Interviewer: The target is a Streptococcus LysR family transcriptional regulator substrate-binding protein, possibly just one domain: MCSTKAFSETYPSIQITLLEGGNKEIAKWLSEKSVDICLCAEPQDSGEYSWKELYRDPLVAWLPKNHPKAKQKTYKIKDLETEDFIHTLPGQDTDQDRLIKQEGLNLQTRFTTKDGFTTYQMIKAGLGVSFNQAMIARDWKEEVVQVPLRPKRFVSLGKALPKKEKVSPAVQRFMDCLEQWMVDYFL

The starting design is a 64-residue minibinder: MKVAAQKKNGDSVYANLMLRFLEDLGKQVVEENPDAEFRIERRYKDSDGKPRIEVTIFKKEKKN

Predicted complex (target, then binder):
């Protein structure tokens, strides 16, 4: 991570408020200029913000440990059609919805859930398979096997900033540190 | 400074990523600046009813 000396020399104290919100809140905060920076997937709507990709997060199959394909190097996307599928937040224009549409998949959906964690636990219990961004279960390790999809598919993660005449030195230094940290984190 | 993270399909993955960065940033600030202090405070239900995480990095007051 880059040097932090400029933070302490410039400010006797630094307060950072972290907010979390859905697409509507993010769009509102950016348009109102009420946040300095947003960590998000590539926004679908044009608006008054700048955006830069920081990481391409691969989509991976989520398989129980005893799945016949759990030890394969890649998982063919079309093979999802033969699985008992667990669909996270169907109909909400999610990354799952977009891949299903893009690949023309006709899935045998057995269950639906409201979040990836619940989907993950159901797979661990042997109730089916799914797929998600690789980073989502990064810290959940060892219970569900992640196998890269073939062909490769990604979610673009980046920073969005409100369009302002000038970015403060503190925000610029924060962004520099975040970007370098993300490079190191995802090595 | 106000930093936002997108809630991704019901999961707080990006907020958790940002929090990991903030923890590492705070550790490095304290390591590089011996008179600095780092504090993470979790706040629930501000005036708008939304949960917030407050991170403070500040310089310790010197003793004579």
């Amino acid at each position: 991570m880059c040097s932090t000396k400029a933070f302490s020399e410039t400010y006797p104290s630094i307060q950072i408020t972290l907010l979390e919100g859905g697409n509507k809140e993010i769009a509102k905060w950016l348009s109102e200029k009420s946040v300095d920076i947003c960590l998000c997937a590539e926004p679908q709507d044009s608006g008054e913000y700048s955006w830069k990709e920081l990481y391409r997060d691969p989509l991976v199959a989520w398989l129980p440990k005893n799945h016949p394909k759990a030890k394969q190097k890649t998982y063919k996307i079309k093979d999802l059609e033969t699985e008992d599928f667990i669909h996270t937040l169907p109909g909400q224009d999610t990354d799952q919805d977009r891949l299903i549409k893009q690949e023309g998949l006709n899935l045998q959906t057995r269950f639906t859930t409201k979040d990836g964690f619940t989907t993950y636990q159901m797979i661990k219990a042997g109730l089916g398979v799914s797929f998600n961004q690789a980073m989502i279960a990064r810290d959940w390790k060892e219970e569900v096997v992640q196998v890269p999809l073939r062909p490769k598919r990604f979610v673009s993660l980046g920073k969005a900033l409100p369009k302002k005449e000038k970015v403060s030195p503190a925000v610029q230094r924060f962004m520099d540190c975040l970007e370098q940290w993300m490079v190191d984190y995802f090595l | 400074m106000k930093v936002a993270a997108q809630k991704k399909n019901g999961d707080s993955v990006y907020a958790n990523l940002m929090l990991r960065f903030l923890e590492d940033l705070g550790k490095q600030v304290v390591e590089e600046n011996p008179d600095a202090e780092f504090r993470i405070e979790r706040r629930y239900k501000d005036s708008d009813g939304k949960p917030r995480i407050e991170v403070t990095i500040f310089k310790k007051e010197k003793k004579n």

How does it sit?

Designer: Its first strand runs between target strands, pairing with the backbone around Thr17 and Leu39, while its third pairs along target Ile14 to Leu18. Its helix lays nonpolar side chains against target Leu39, Phe174, Leu178 and Trp181. All structures and binding effects here are computed estimates, not measurements.

Interviewer: What happens with binder phenylalanine 21 to methionine and glutamine 28 to tyrosine?

Designer: Phe21 lies against target Met1, Phe174, Cys177, Leu178 and Trp181; Gln28 touches target Met1 and Thr4 and hydrogen-bonds to Cys2's backbone. The pair ranks lower. Both replacements lose target Met1, and the hydrogen bond disappears. That patch may prefer a ring at 21, but either substitution could be responsible.

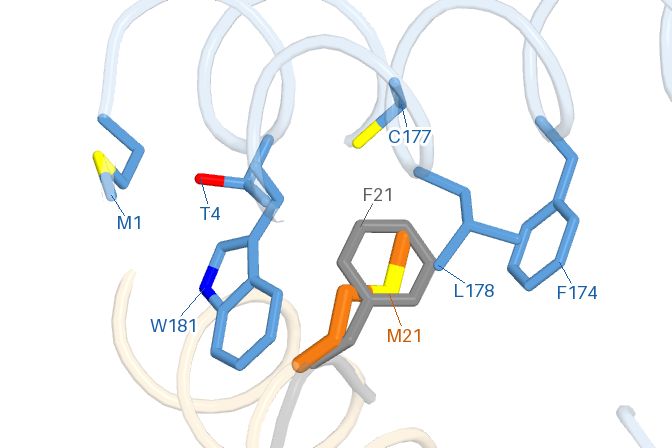
Phenylalanine 21 to methionine near Phe174 and Trp181, with the old side chain gray, the new orange and target residues blue. In every panel, a dashed line is a polar contact in that particular model; the discussion ignores those that don't recur across predictions.

Interviewer: And asparagine 9 to tyrosine with serine 12 to histidine?

Designer: Loop residue Asn9 touches target Thr94, and helical Ser12 hydrogen-bonds to target Glu20. The trial is predicted to be neutral. Both interactions survive, so the extra bulk apparently adds little.

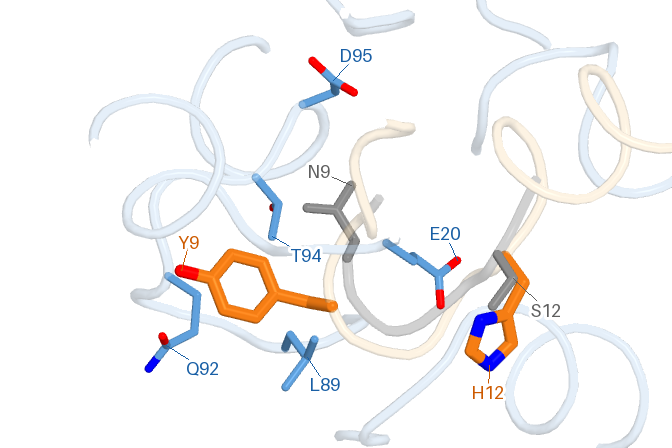
Asparagine 9 to tyrosine and serine 12 to histidine, near target Thr94 and Glu20.

Interviewer: Glutamine 28 to lysine, with isoleucine 53 to threonine?

Designer: Gln28 meets the target's first residues; Ile53 rests on target Leu18 and pairs with its backbone. The ranking holds steady. Lys28 loses the hydrogen bond and Thr53 the side-chain contact, but strand pairing persists, which may suffice.

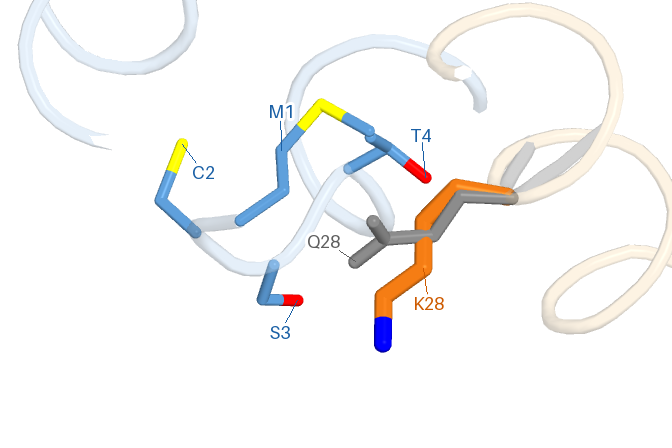
Glutamine 28 to lysine beside target Met1 through Thr4.

Interviewer: What about glutamate 54 to aspartate?

Designer: Glu54, on the third strand, hydrogen-bonds to target Gln15 and Thr17. Shortening it is predicted to be neutral. Asp54 bonds only to Thr17, suggesting the reach to Gln15 is dispensable.

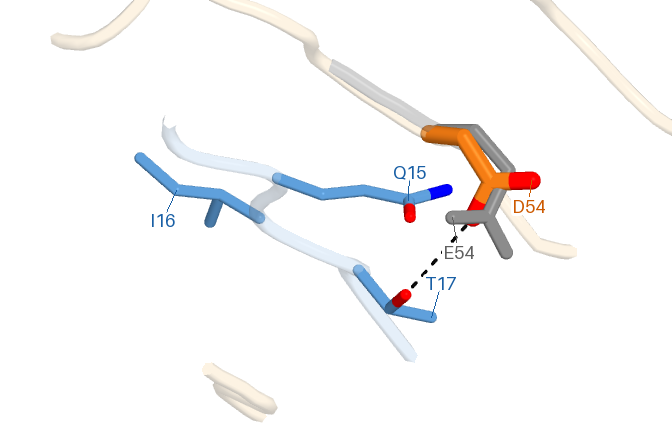
Glutamate 54 to aspartate near target Gln15 and Thr17.

Interviewer: Glutamine 28 to lysine again, now with arginine 52 to tyrosine?

Designer: Gln28 still has its starting contacts, and Arg52 lies across target Thr17 and Leu19. This ranks higher, and both substitutions enter the current lead. Lys28 touches Thr4, while Tyr52 keeps arginine's partners. An uncharged ring may suit that strand surface better, though tyrosine is never tested alone.

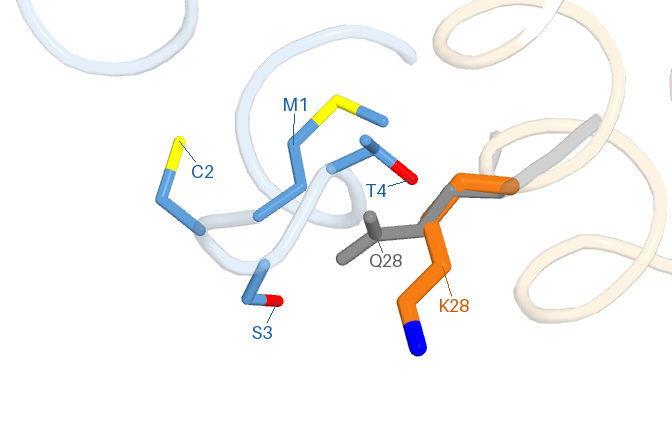
Glutamine 28 to lysine beside target Met1 through Thr4.

Interviewer: How does valine 3 to methionine fare?

Designer: Val3, in the first strand, contacts target Ile37 and Phe174. It ranks about level with the current lead. Met3 trades Phe174 for Ile16 and keeps the backbone pairing, apparently an even nonpolar exchange.

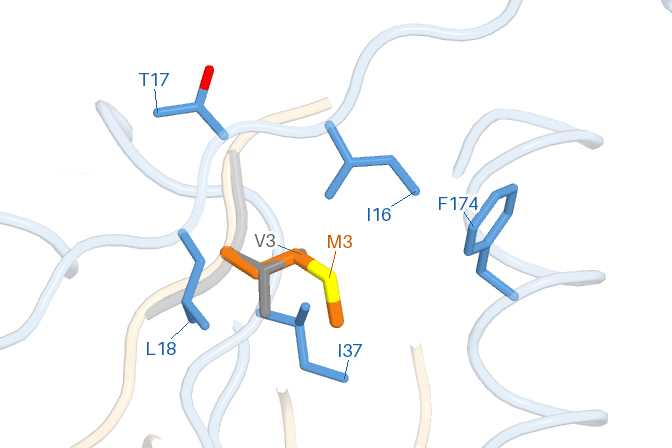
Valine 3 to methionine among target Ile16, Ile37 and Phe174.

Interviewer: And the binder's methionine 1 to glutamate?

Designer: Its side chain nestles against target Asp36, Ala170, Val171 and Phe174. The substitution is predicted to be neutral. Glu1 sheds those contacts but still pairs with target Gln15 and Thr17, so the backbone probably matters more here.

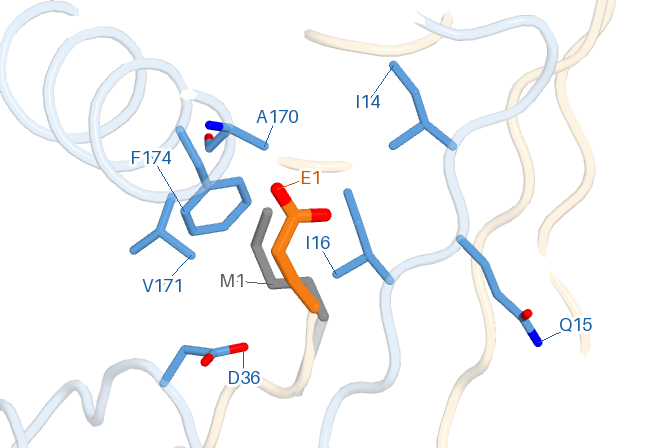
Methionine 1 to glutamate near target Asp36, Val171 and Phe174.

Interviewer: Alanine 36 to lysine?

Designer: Ala36, in the second strand, has no consistent contact with the target. Lysine is predicted to be beneficial and joins the current lead. It hydrogen-bonds to target Ser8's backbone, probably because its long side chain carries a donor across a gap alanine cannot span.

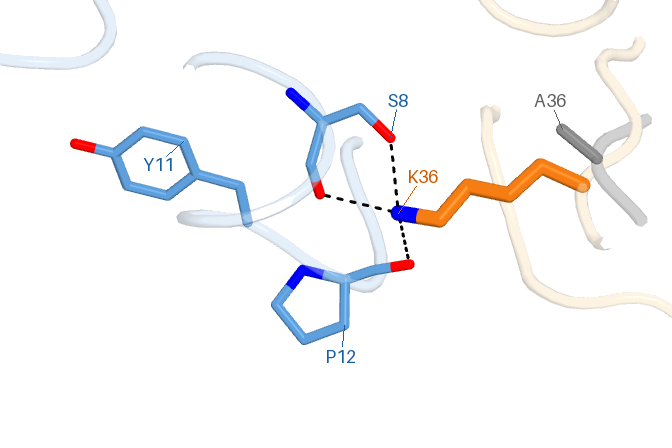
Alanine 36 to lysine near target Ser8, Tyr11 and Pro12.

Interviewer: What of isoleucine 53 to threonine with valine 55 to isoleucine?

Designer: They pair with target Leu18 and Ile16 respectively, and Ile53 also leans on Leu18. Together the substitutions rank lower. The pairing remains, but that side-chain contact goes. It also went in the earlier neutral trial, so the contacts don't settle the cause.

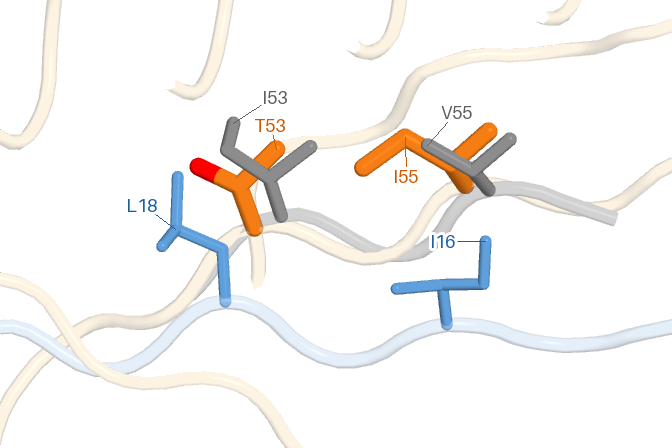
Isoleucine 53 to threonine and valine 55 to isoleucine, beside target Leu18 and Ile16.

Interviewer: Lysine 8 to serine, plus valine 29 to leucine?

Designer: Loop residue Lys8 forms a salt bridge with target Asp95 and a hydrogen bond with Gln133; helical Val29 touches target Thr4. The pair is predicted to be strongly deleterious. Ser8 keeps Gln133 and Leu29 keeps Thr4, but the salt bridge vanishes. Losing the charge is a plausible cause, although leucine's bulk could contribute.

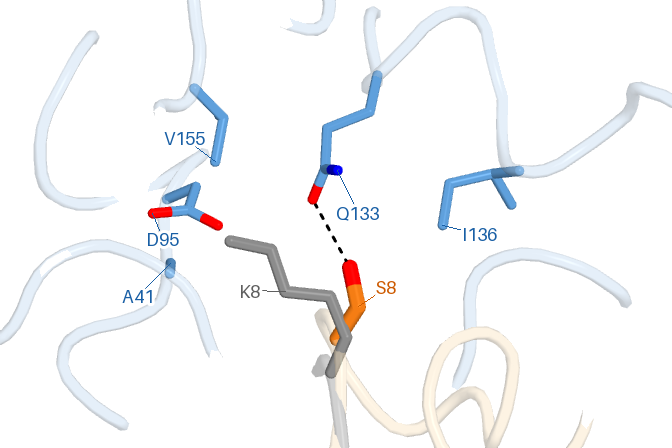
Lysine 8 to serine near target Asp95 and Gln133.

Interviewer: And lysine 50 to asparagine?

Designer: Lys50, on the third strand, forms a salt bridge with target Glu25. The design ranks lower. Shorter and uncharged, Asn50 finds no lasting partner, suggesting the charge pairing helps.

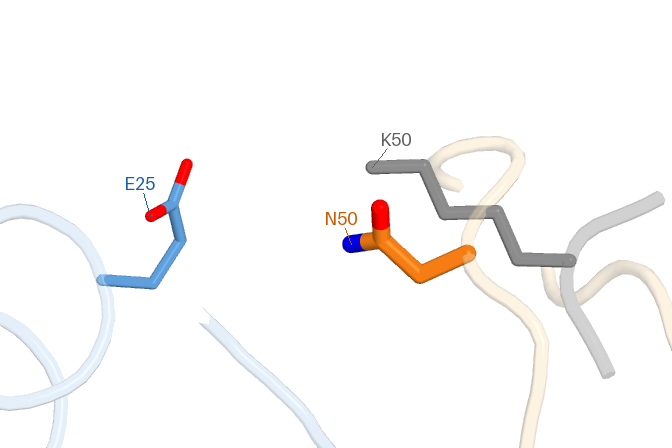
Lysine 50 to asparagine near target Glu25.

Interviewer: Phenylalanine 21 to tyrosine, with lysine 36 to arginine?

Designer: Phe21 occupies the patch around target Phe174 and Trp181, and Lys36 bonds to target Ser8. The predicted effect is neutral. Tyr21 keeps most of the packing and hydrogen-bonds to the backbone of target Phe174 and Leu178; Arg36 reaches the backbone of target Ser8 and Tyr11. Each probably preserves its predecessor's role, with no evident reward for extra bonds.

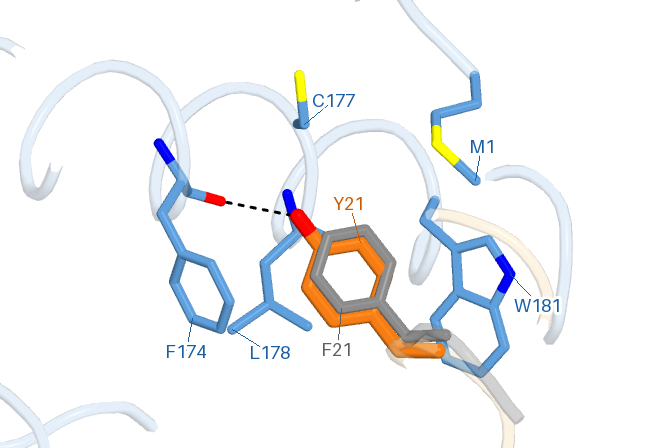
Phenylalanine 21 to tyrosine among target Phe174, Leu178 and Trp181.

Interviewer: How about leucine 17 to histidine and lysine 36 to alanine?

Designer: Helical Leu17 sits against target Trp181, Tyr185 and Phe186, while Lys36 holds target Ser8. This ranks far lower. His17 exchanges Trp181 for target Met135, and Ala36 loses its hold. Undoing the earlier gain probably explains part, and polar histidine may suit that aromatic cluster poorly.

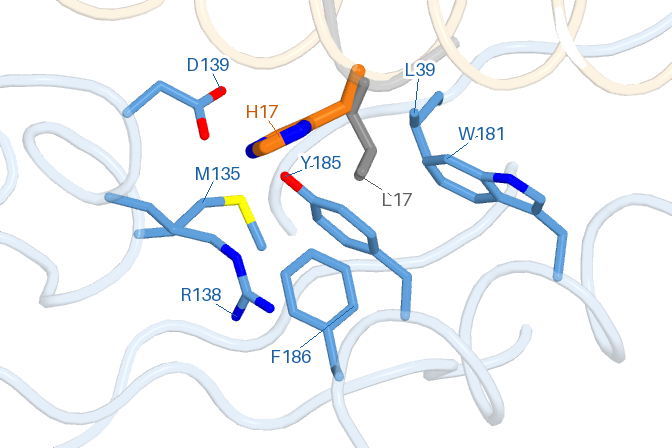
Leucine 17 to histidine near target Met135, Trp181, Tyr185 and Phe186.

Interviewer: Valine 55 to histidine?

Designer: Val55 contributes backbone pairing with target Ile16. The ranking hardly moves. His55 has no persistent target contact, but binder Met1 and Val3 pick up Ile16, perhaps compensating.

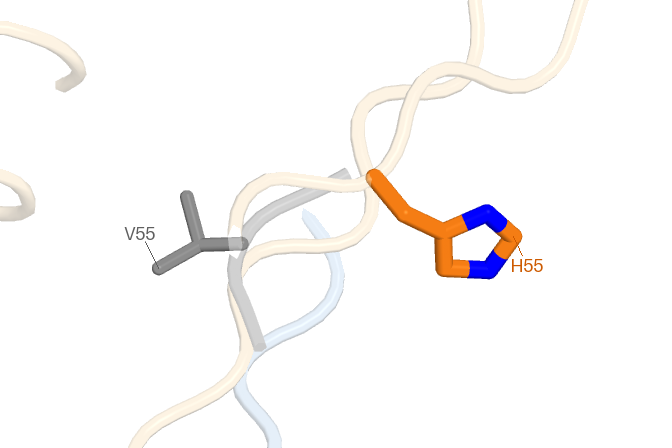
Valine 55 to histidine, with the old binder overlaid on the new pose and no target residue close enough to draw.

Interviewer: Arginine 20 to asparagine, with isoleucine 53 to threonine?

Designer: Helical Arg20 forms a salt bridge with target Asp139 and touches Trp181 and Tyr185; Ile53 meets target Leu18. The combination is predicted to be neutral. Asn20 retains only Trp181, and Thr53 loses regular contact. This salt bridge seems expendable, though binder Val3 gaining target Ile16 and Leu18 may offset the losses.

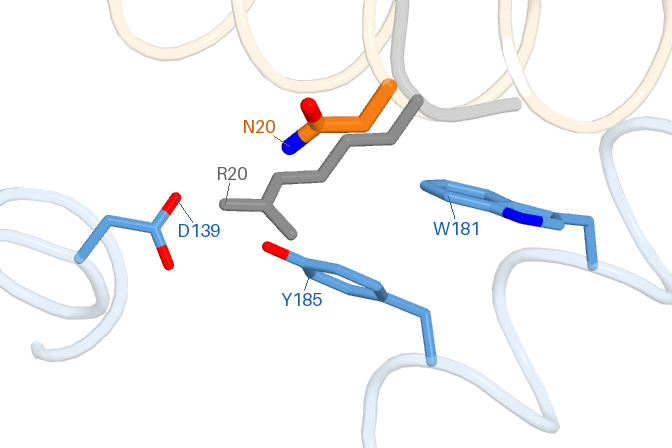
Arginine 20 to asparagine near target Asp139, Trp181 and Tyr185.

Interviewer: And lysine 59 to glycine?

Designer: Lys59, on the third strand, only grazes target Pro12. Glycine is predicted to be strongly deleterious, despite forming a backbone hydrogen bond with Pro12. Binder Met18 and Leu22 lose target Leu178 and Leu18, respectively, but so they do in the preceding neutral trial. The contacts leave this unexplained; glycine's flexibility might loosen the strand.

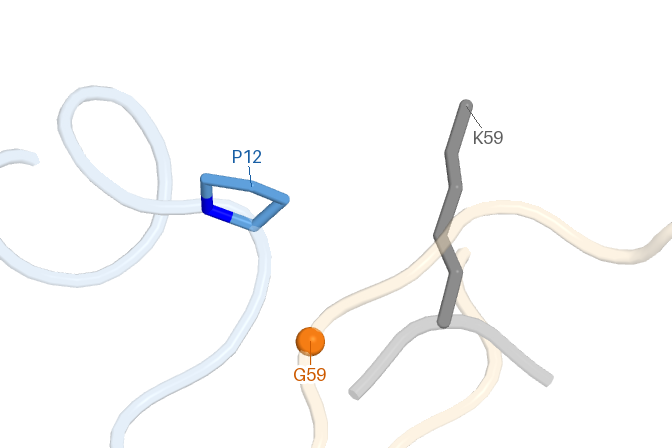
Lysine 59 to glycine beside target Pro12.

Interviewer: Which design ranks highest overall?

Designer: The one carrying glutamine 28 to lysine, arginine 52 to tyrosine and alanine 36 to lysine. It ranks far higher than the start, with a confidently predicted interface: MKVAAQKKNGDSVYANLMLRFLEDLGKKVVEENPDKEFRIERRYKDSDGKPYIEVTIFKKEKKN

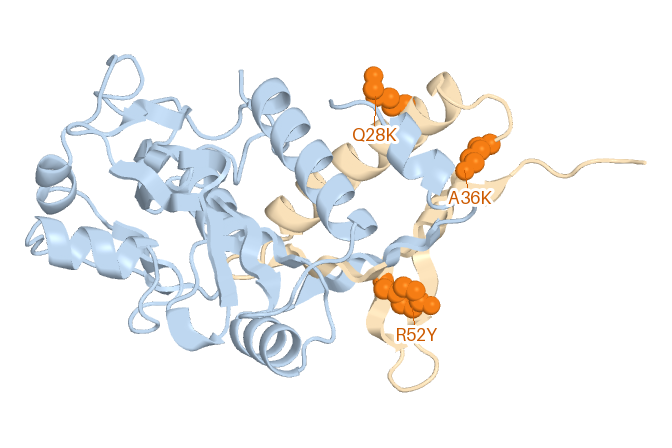
The final complex, with the target pale blue, the binder pale orange and side chains differing from the start as orange spheres.

Interviewer: What does this target want from a binder?

Designer: The predictions favor paired strands alongside a nonpolar helix face, where binder Tyr14, Leu17, Met18, Phe21 and Leu22 cover the target's hydrophobic surface. They favor a long donor at binder position 36 for target Ser8, and lysine at 50 for target Glu25. Less certainly, because these changed in pairs, they favor lysine at 8 for target Asp95, a nonpolar side chain at 17, a ring at 21, and Tyr52 together with Lys28. Positions 1, 3 and 54 tolerate the alternatives tried. They disfavor glycine at 59, combining Thr53 with Ile55, and shortening the side chains that reach target Ser8, Glu25 and probably Asp95.